# Mutating a minibinder against a Corynebacterium durum transcriptional regulator

Our target was the transcriptional regulator, effector binding domain protein, from Corynebacterium durum.

Target sequence: MPSYTIVDVPERWVVGTRDVIPADSMVTFFDRVYNDTADRITDVGGSVLGPAVAYYFTPVVDTVDMLGGFPVVADVAAKTSGAVQFSAVKAAKWVHRGSYDTLAKAWKYFVEDLVKDGYSIPTQPCWEEYIVEPGPETPSEDVITELYCPVKEMR

Starting binder sequence: VTVEEFMEELGSSGLNPTLYAHLLKMYLQVLSYDFSEEEVEEFMEEFLEVFREAKRRGKSESEIYEIPLEFKEEFIRRVLERNQ

Every structure and outcome here came from a structural model, so treat them as plausible predictions that no experiment has checked.

## Trial 1: Ser62 to Asp

Let's begin in the binder's fourth helix, where Ser62 hydrogen-bonded to target Asp62. Mutating it to Asp was predicted to be harmful. The bond disappeared and two negative charges sat close together, so an attraction had probably become a repulsion. The starting design remained our baseline, the best so far.

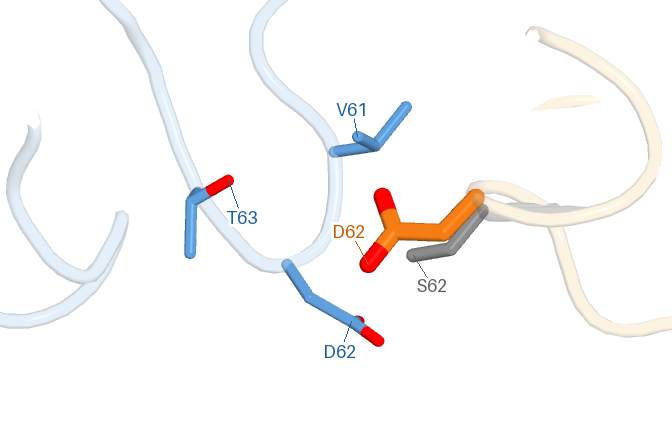
Ser62 to Asp beside target Val61, Asp62 and Thr63, with the old side chain gray, the new one orange and target residues blue. In every panel, a dashed line is a polar contact in that particular model; the text goes by what most predictions agree on, which may be fewer bonds.

## Trial 2: Ala21 to Trp and Phe35 to Trp

Binder Ala21, in the second helix, touched target Val111, while the loop residue Phe35 hydrogen-bonded through its backbone to target Arg155. Making both Trp was predicted to be very harmful, and the model could not place the binder reliably. Crowding at position 21 was a plausible cause, but either mutation could have been responsible.

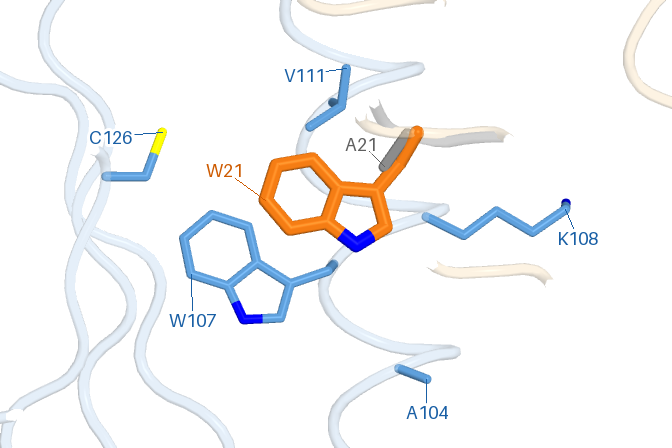
Ala21 to Trp near target Trp107, Lys108 and Val111.

## Trial 3: Leu24 to Tyr and Glu61 to Lys

Leu24, also in the binder's second helix, lay against target Val111, Glu112 and Val115. Glu61, in the fourth, only grazed target Val61. The pair came out as strongly harmful in the prediction, again without a trustworthy pose. I suspect Tyr fitted poorly between the target's valines, though the charge reversal was never tested separately.

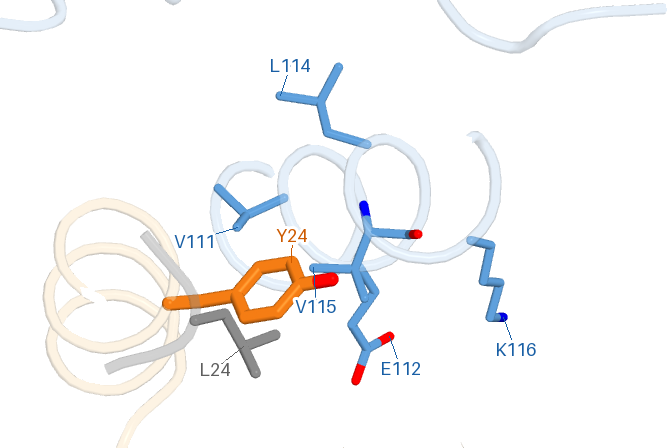
Leu24 to Tyr, laid onto the baseline's pose, near target Val111, Glu112 and Val115.

## Trial 4: Ala21 to Val

Now back to binder Ala21 and its contact with target Val111. Val was predicted to be helpful, and this design became the baseline. The new side chain kept that contact and also reached target Trp107 and Lys108. A modest, branched hydrocarbon probably filled space that Ala had left empty.

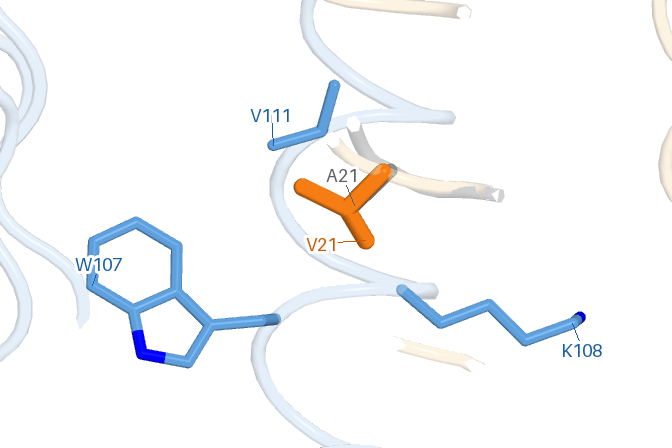
Ala21 to Val among target Trp107, Lys108 and Val111.

## Trial 5: Ser62 to Asn

Binder Ser62, the hydrogen-bond partner of target Asp62, next became a neutral amide. The model predicted harm, and the baseline stood. Asn merely brushed target Val61 and Asp62. Repulsion could not explain this result, so the likelier common thread with Asp was the loss of serine's well-placed hydroxyl.

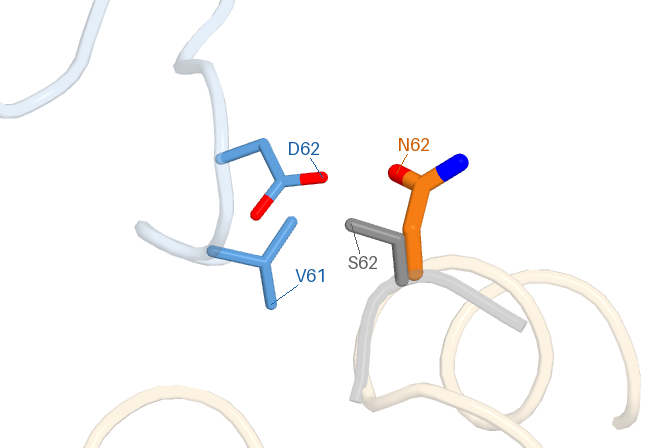
Ser62 to Asn beside target Val61 and Asp62.

## Trial 6: Asn16 to Arg

In the loop before the binder's second helix, Asn16 hydrogen-bonded to the backbone of target Val60. Arg was predicted to be severely harmful. It gave up that bond, yet formed one to the backbone of target Val61 and a salt bridge with target Asp62. Those gains sound attractive, but a long, flexible side chain may have been a poor substitute for a short anchor.

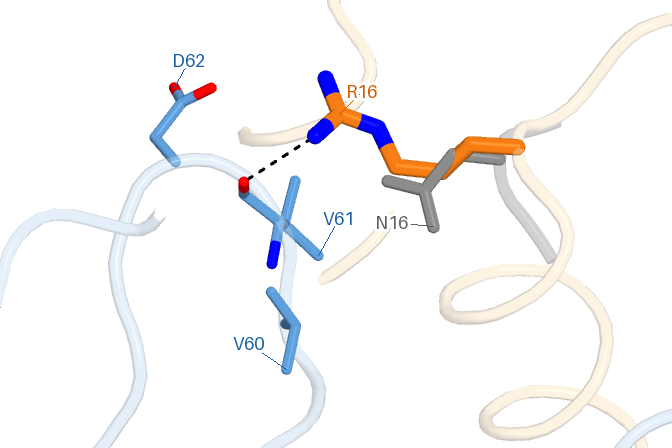
Asn16 to Arg near target Val60, Val61 and Asp62.

## Trial 7: Leu19 to Tyr

Leu19, early in the binder's second helix, made only glancing contact with target Pro59 and Val61. For Tyr, the prediction was a very harmful change. The ring settled against target Val61, but binder Asn16 and Thr18 lost their hydrogen bonds to the target's Val60 backbone. The extra bulk may have nudged them out of position.

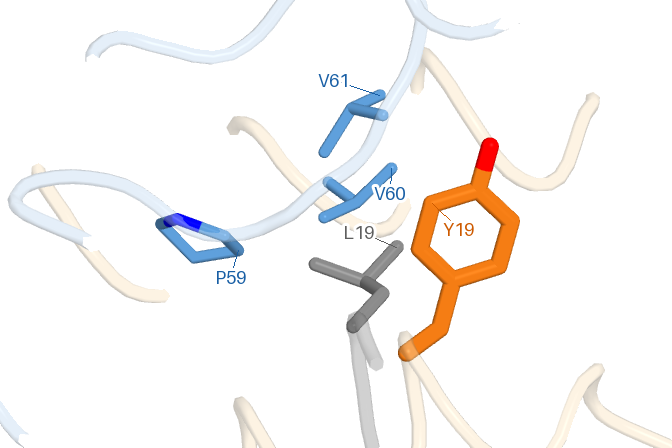
Leu19 to Tyr near target Pro59, Val60 and Val61.

## Trial 8: Leu28 to Met

Farther along that helix, binder Leu28 rested against target Leu114, Val115 and Ile121, and made a backbone hydrogen bond with Ile121. Met was predicted to be helpful and entered the baseline alongside Val21.

Met kept those hydrophobic neighbours and added target Ser120, although the backbone bond and some binder contacts with target Arg155 dropped out. Its flexible, unbranched chain probably followed this surface more closely.

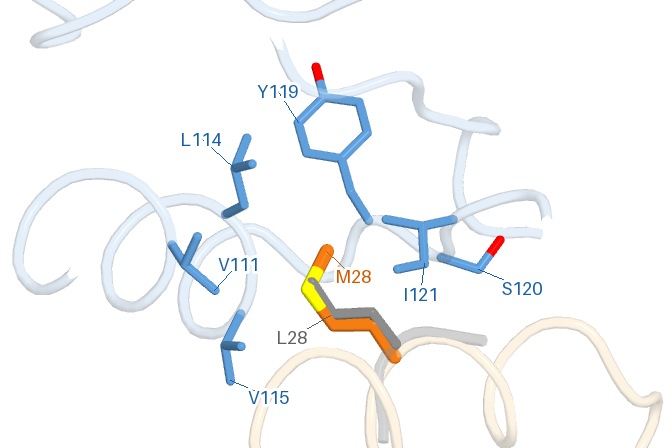
Leu28 to Met among target Leu114, Val115, Ser120 and Ile121.

## Trial 9: Pro17 to Asp and His22 to Trp

Both positions were in the binder's second helix, where Pro17 touched target Ala104 and His22 touched target Pro59. Together the mutations were predicted to be helpful, and both joined the baseline.

Asp17 kept target Ala104 and reached Lys105, whose positive charge may have suited it. Trp22 spread its broad ring across target Tyr56, Phe57, Thr58 and Pro59. Either could explain the gain, and we cannot divide the credit. In this new model, the Met28 backbone bond and the binder's Leu31 and Phe35 contacts with target Arg155 were present again.

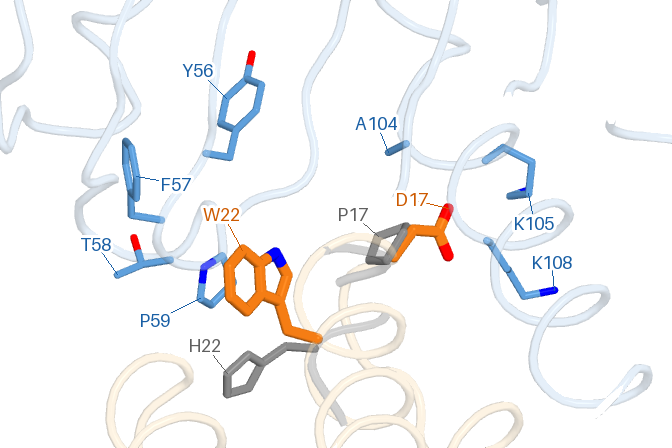
His22 to Trp and Pro17 to Asp, with target Tyr56 through Pro59, Ala104 and Lys105.

## Trial 10: Asp17 to Arg and Lys25 to Glu

Here two binder charges were reversed: Asp17, beside target Ala104 and Lys105, and Lys25, which lay against target Ile121 and Cys126. The predicted effect was strongly harmful. Arg17 brought positive charge close to target Lys105, while Glu25 kept target Ile121 but lost Cys126. Repulsion and poorer packing may both have contributed.

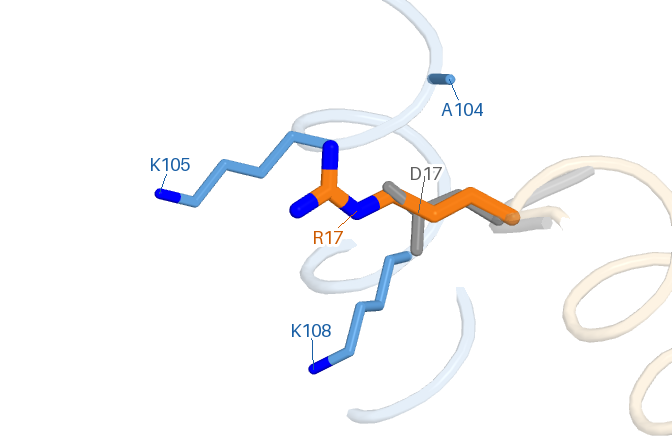
Asp17 to Arg near target Ala104, Lys105 and Lys108.

## Trial 11: Tyr20 to Arg

Binder Tyr20 lay across Lys108 and Glu112 on the target's helix, hydrogen-bonding to the latter. Arg was predicted to do substantial harm. You might have expected a salt bridge with target Glu112, but Arg lost that contact and sat near target Lys108, where like charges presumably repelled. The binder's hydrogen bonds to target Val60 vanished too.

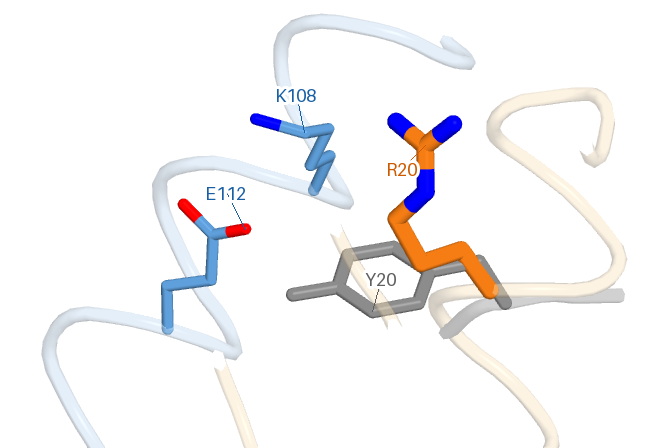
Tyr20 to Arg beside target Lys108 and Glu112.

## Trial 12: Leu24 to Asp and Lys25 to Glu

Binder Leu24 contacted target Val111, Glu112 and Val115, and its neighbour Lys25 contacted target Ile121 and Cys126. Making both acidic was predicted to be very harmful, and no dependable pose emerged. Burying carboxylates against a largely hydrophobic surface, close to a target glutamate, would likely be costly, though neither mutation was isolated.

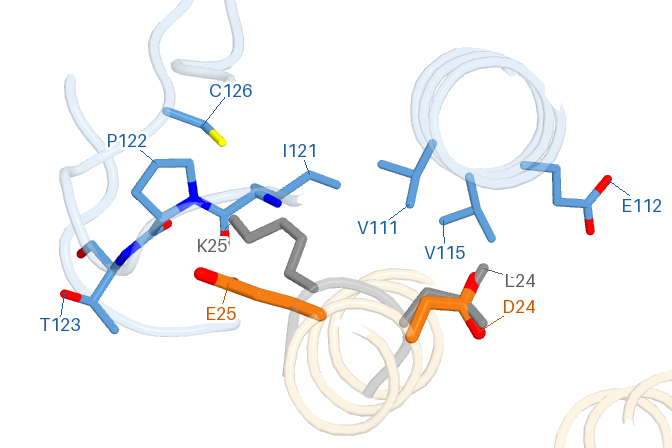
Leu24 to Asp and Lys25 to Glu near target Val111, Glu112, Val115, Ile121 and Cys126.

## Trial 13: Trp22 to Val and Leu31 to Ser

Binder Trp22 covered target Tyr56 through Pro59, and Leu31, late in the same helix, leaned on target Ser120 and Arg155. Shrinking both was severely harmful, according to the prediction. Val22 retained only target Pro59, Ser31 hardly reached its former partners, and the bonds to target Val60 were lost. Too little side chain probably remained at one or both sites.

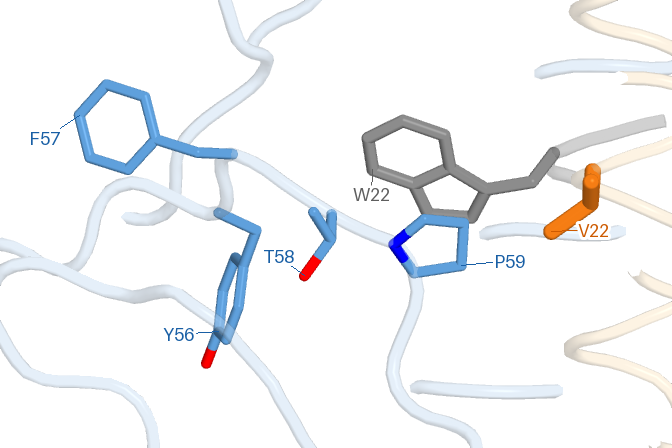
Trp22 to Val beside target Tyr56, Phe57, Thr58 and Pro59.

## Trial 14: Lys25 to Ile and Met28 to Leu

Binder Lys25 touched target Ile121 and Cys126, while Met28 by now contacted target Leu114, Val115 and Tyr119 through Ile121. This pair was predicted to be harmless but no improvement, so the baseline stayed.

Ile25 traded target Cys126 for Val111, and Leu28 kept only target Val115 and Ile121. Perhaps Ile offset the loss of Met. Notice that the bonds to target Val60 disappeared here as well, so losing them did not always bring a penalty.

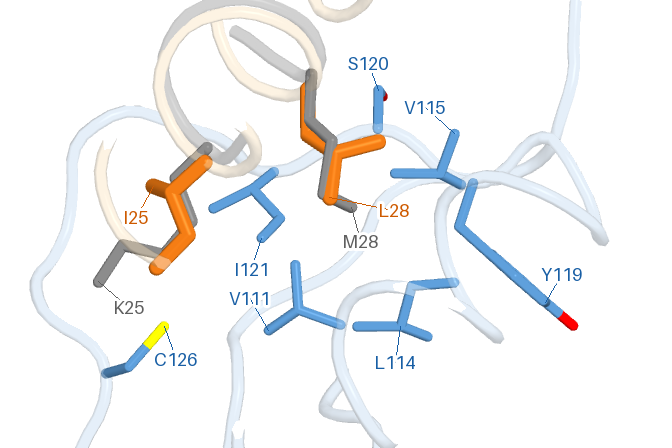
Met28 to Leu and Lys25 to Ile near target Val111, Val115, Ile121 and Cys126.

## Trial 15: Lys25 to Phe

This time binder Lys25, against target Ile121 and Cys126, changed alone. The model judged Phe harmless, with essentially no gain, and Lys was retained. The ring kept both partners and added target Val111. Lysine's hydrocarbon stem may already have supplied the useful packing, with its positive charge dispensable.

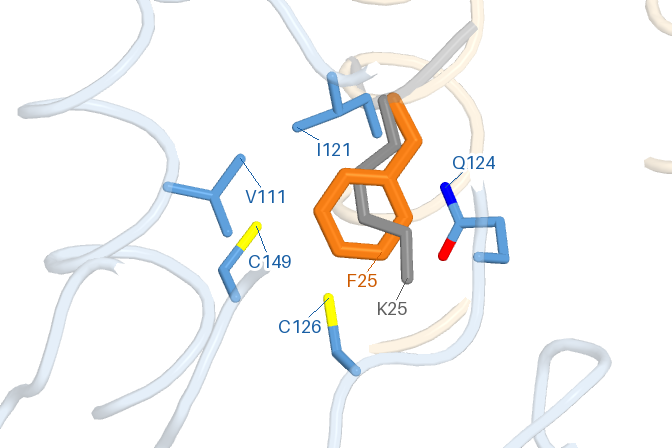
Lys25 to Phe among target Val111, Ile121 and Cys126.

## Trial 16: Gln29 to Glu

Gln29, in the binder's second helix, rested against target Ile121. Glu was predicted to be neutral and was not carried forward. It only skimmed target Ile121 and Thr123, suggesting a peripheral position where a charge could stay in water.

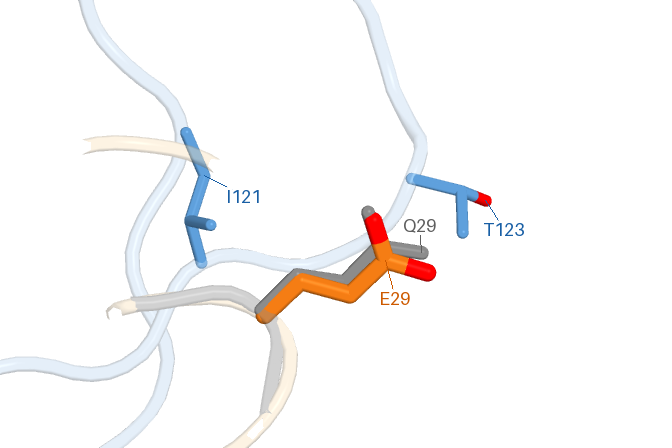
Gln29 to Glu near target Ile121 and Thr123.

## Trial 17: Tyr20 to Trp and Val21 to Ser

Binder Tyr20 touched target Lys108 and hydrogen-bonded to Glu112, while Val21 nestled among target Trp107, Lys108 and Val111. The combination was predicted to be very harmful.

Trp20 preserved tyrosine's interactions. Ser21 kept target Trp107 and hydrogen-bonded to the Lys108 backbone, but lost Val111, and the binder's bonds to target Val60 went too. Weaker hydrophobic packing at position 21 was a plausible cause, although the larger ring next door could have shared the blame.

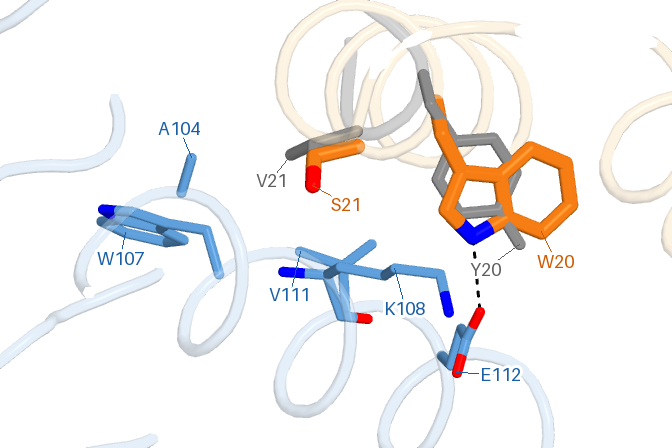
Val21 to Ser and Tyr20 to Trp near target Trp107, Lys108, Val111 and Glu112.

## Trial 18: Met28 to Phe

Binder Met28 lay among target Leu114, Val115 and Tyr119 through Ile121, with a backbone hydrogen bond to Ile121. With Phe, the predicted harm was large. Only the contact with target Val115 survived, and the backbone bond was gone. The rigid ring probably could not enter a space that accepted Met or Leu.

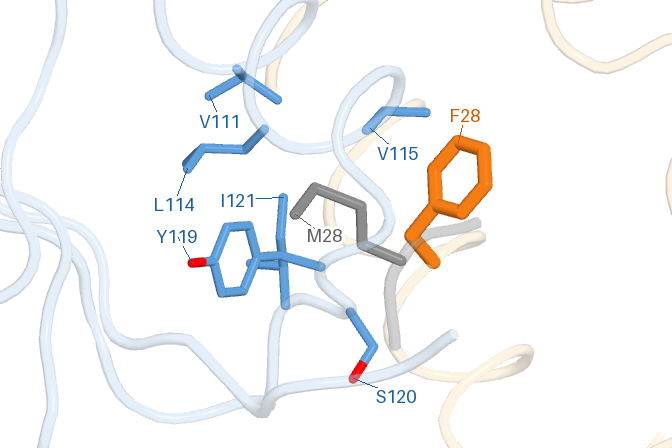
Met28 to Phe near target Leu114, Val115, Tyr119, Ser120 and Ile121.

## The resulting design

The best design was the baseline from trial 9, carrying Pro17 to Asp, Ala21 to Val, His22 to Trp and Leu28 to Met. It was predicted to be far better than the start, and the model was confident in its interface.

Final binder sequence: VTVEEFMEELGSSGLNDTLYVWLLKMYMQVLSYDFSEEEVEEFMEEFLEVFREAKRRGKSESEIYEIPLEFKEEFIRRVLERNQ

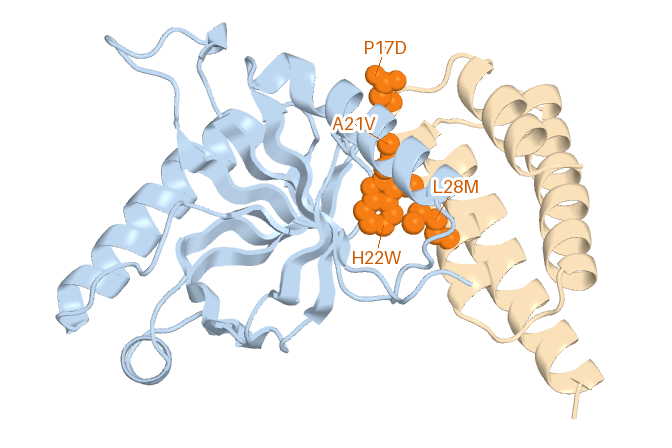
The final complex, with the target pale blue, the binder pale orange and side chains that differ from the start as orange spheres.

## What this target wants from a binder

The predictions favored a second helix with well-fitted hydrophobic side chains: Val21 against target Trp107, Lys108 and Val111, Leu24 against target Val111 and Val115, and flexible Met28 between target Leu114 and Ile121. They also favored Trp22 over the target's Tyr56 to Pro59 stretch together with Asp17 near target Lys105, although these were supported as a pair.

Around that core, they favored keeping Tyr20 bonded to target Glu112, Asn16 to the target's Val60 backbone, and Ser62 to target Asp62. Position 25 accepted Lys or a hydrophobic side chain, and position 29 accepted Gln or Glu.

The predictions argued against Arg at binder positions 16 and 20, Tyr at 19, Phe at 28, and Asp or Asn at 62. More tentatively, from paired mutations, they discouraged Arg at 17, Trp or Ser at 21, Tyr or Asp at 24, Glu at 25, and small residues at 22 and 31. Above all, they favored side chains matched to the local shape and charge, since extra bulk or a new contact alone was no guarantee of improvement.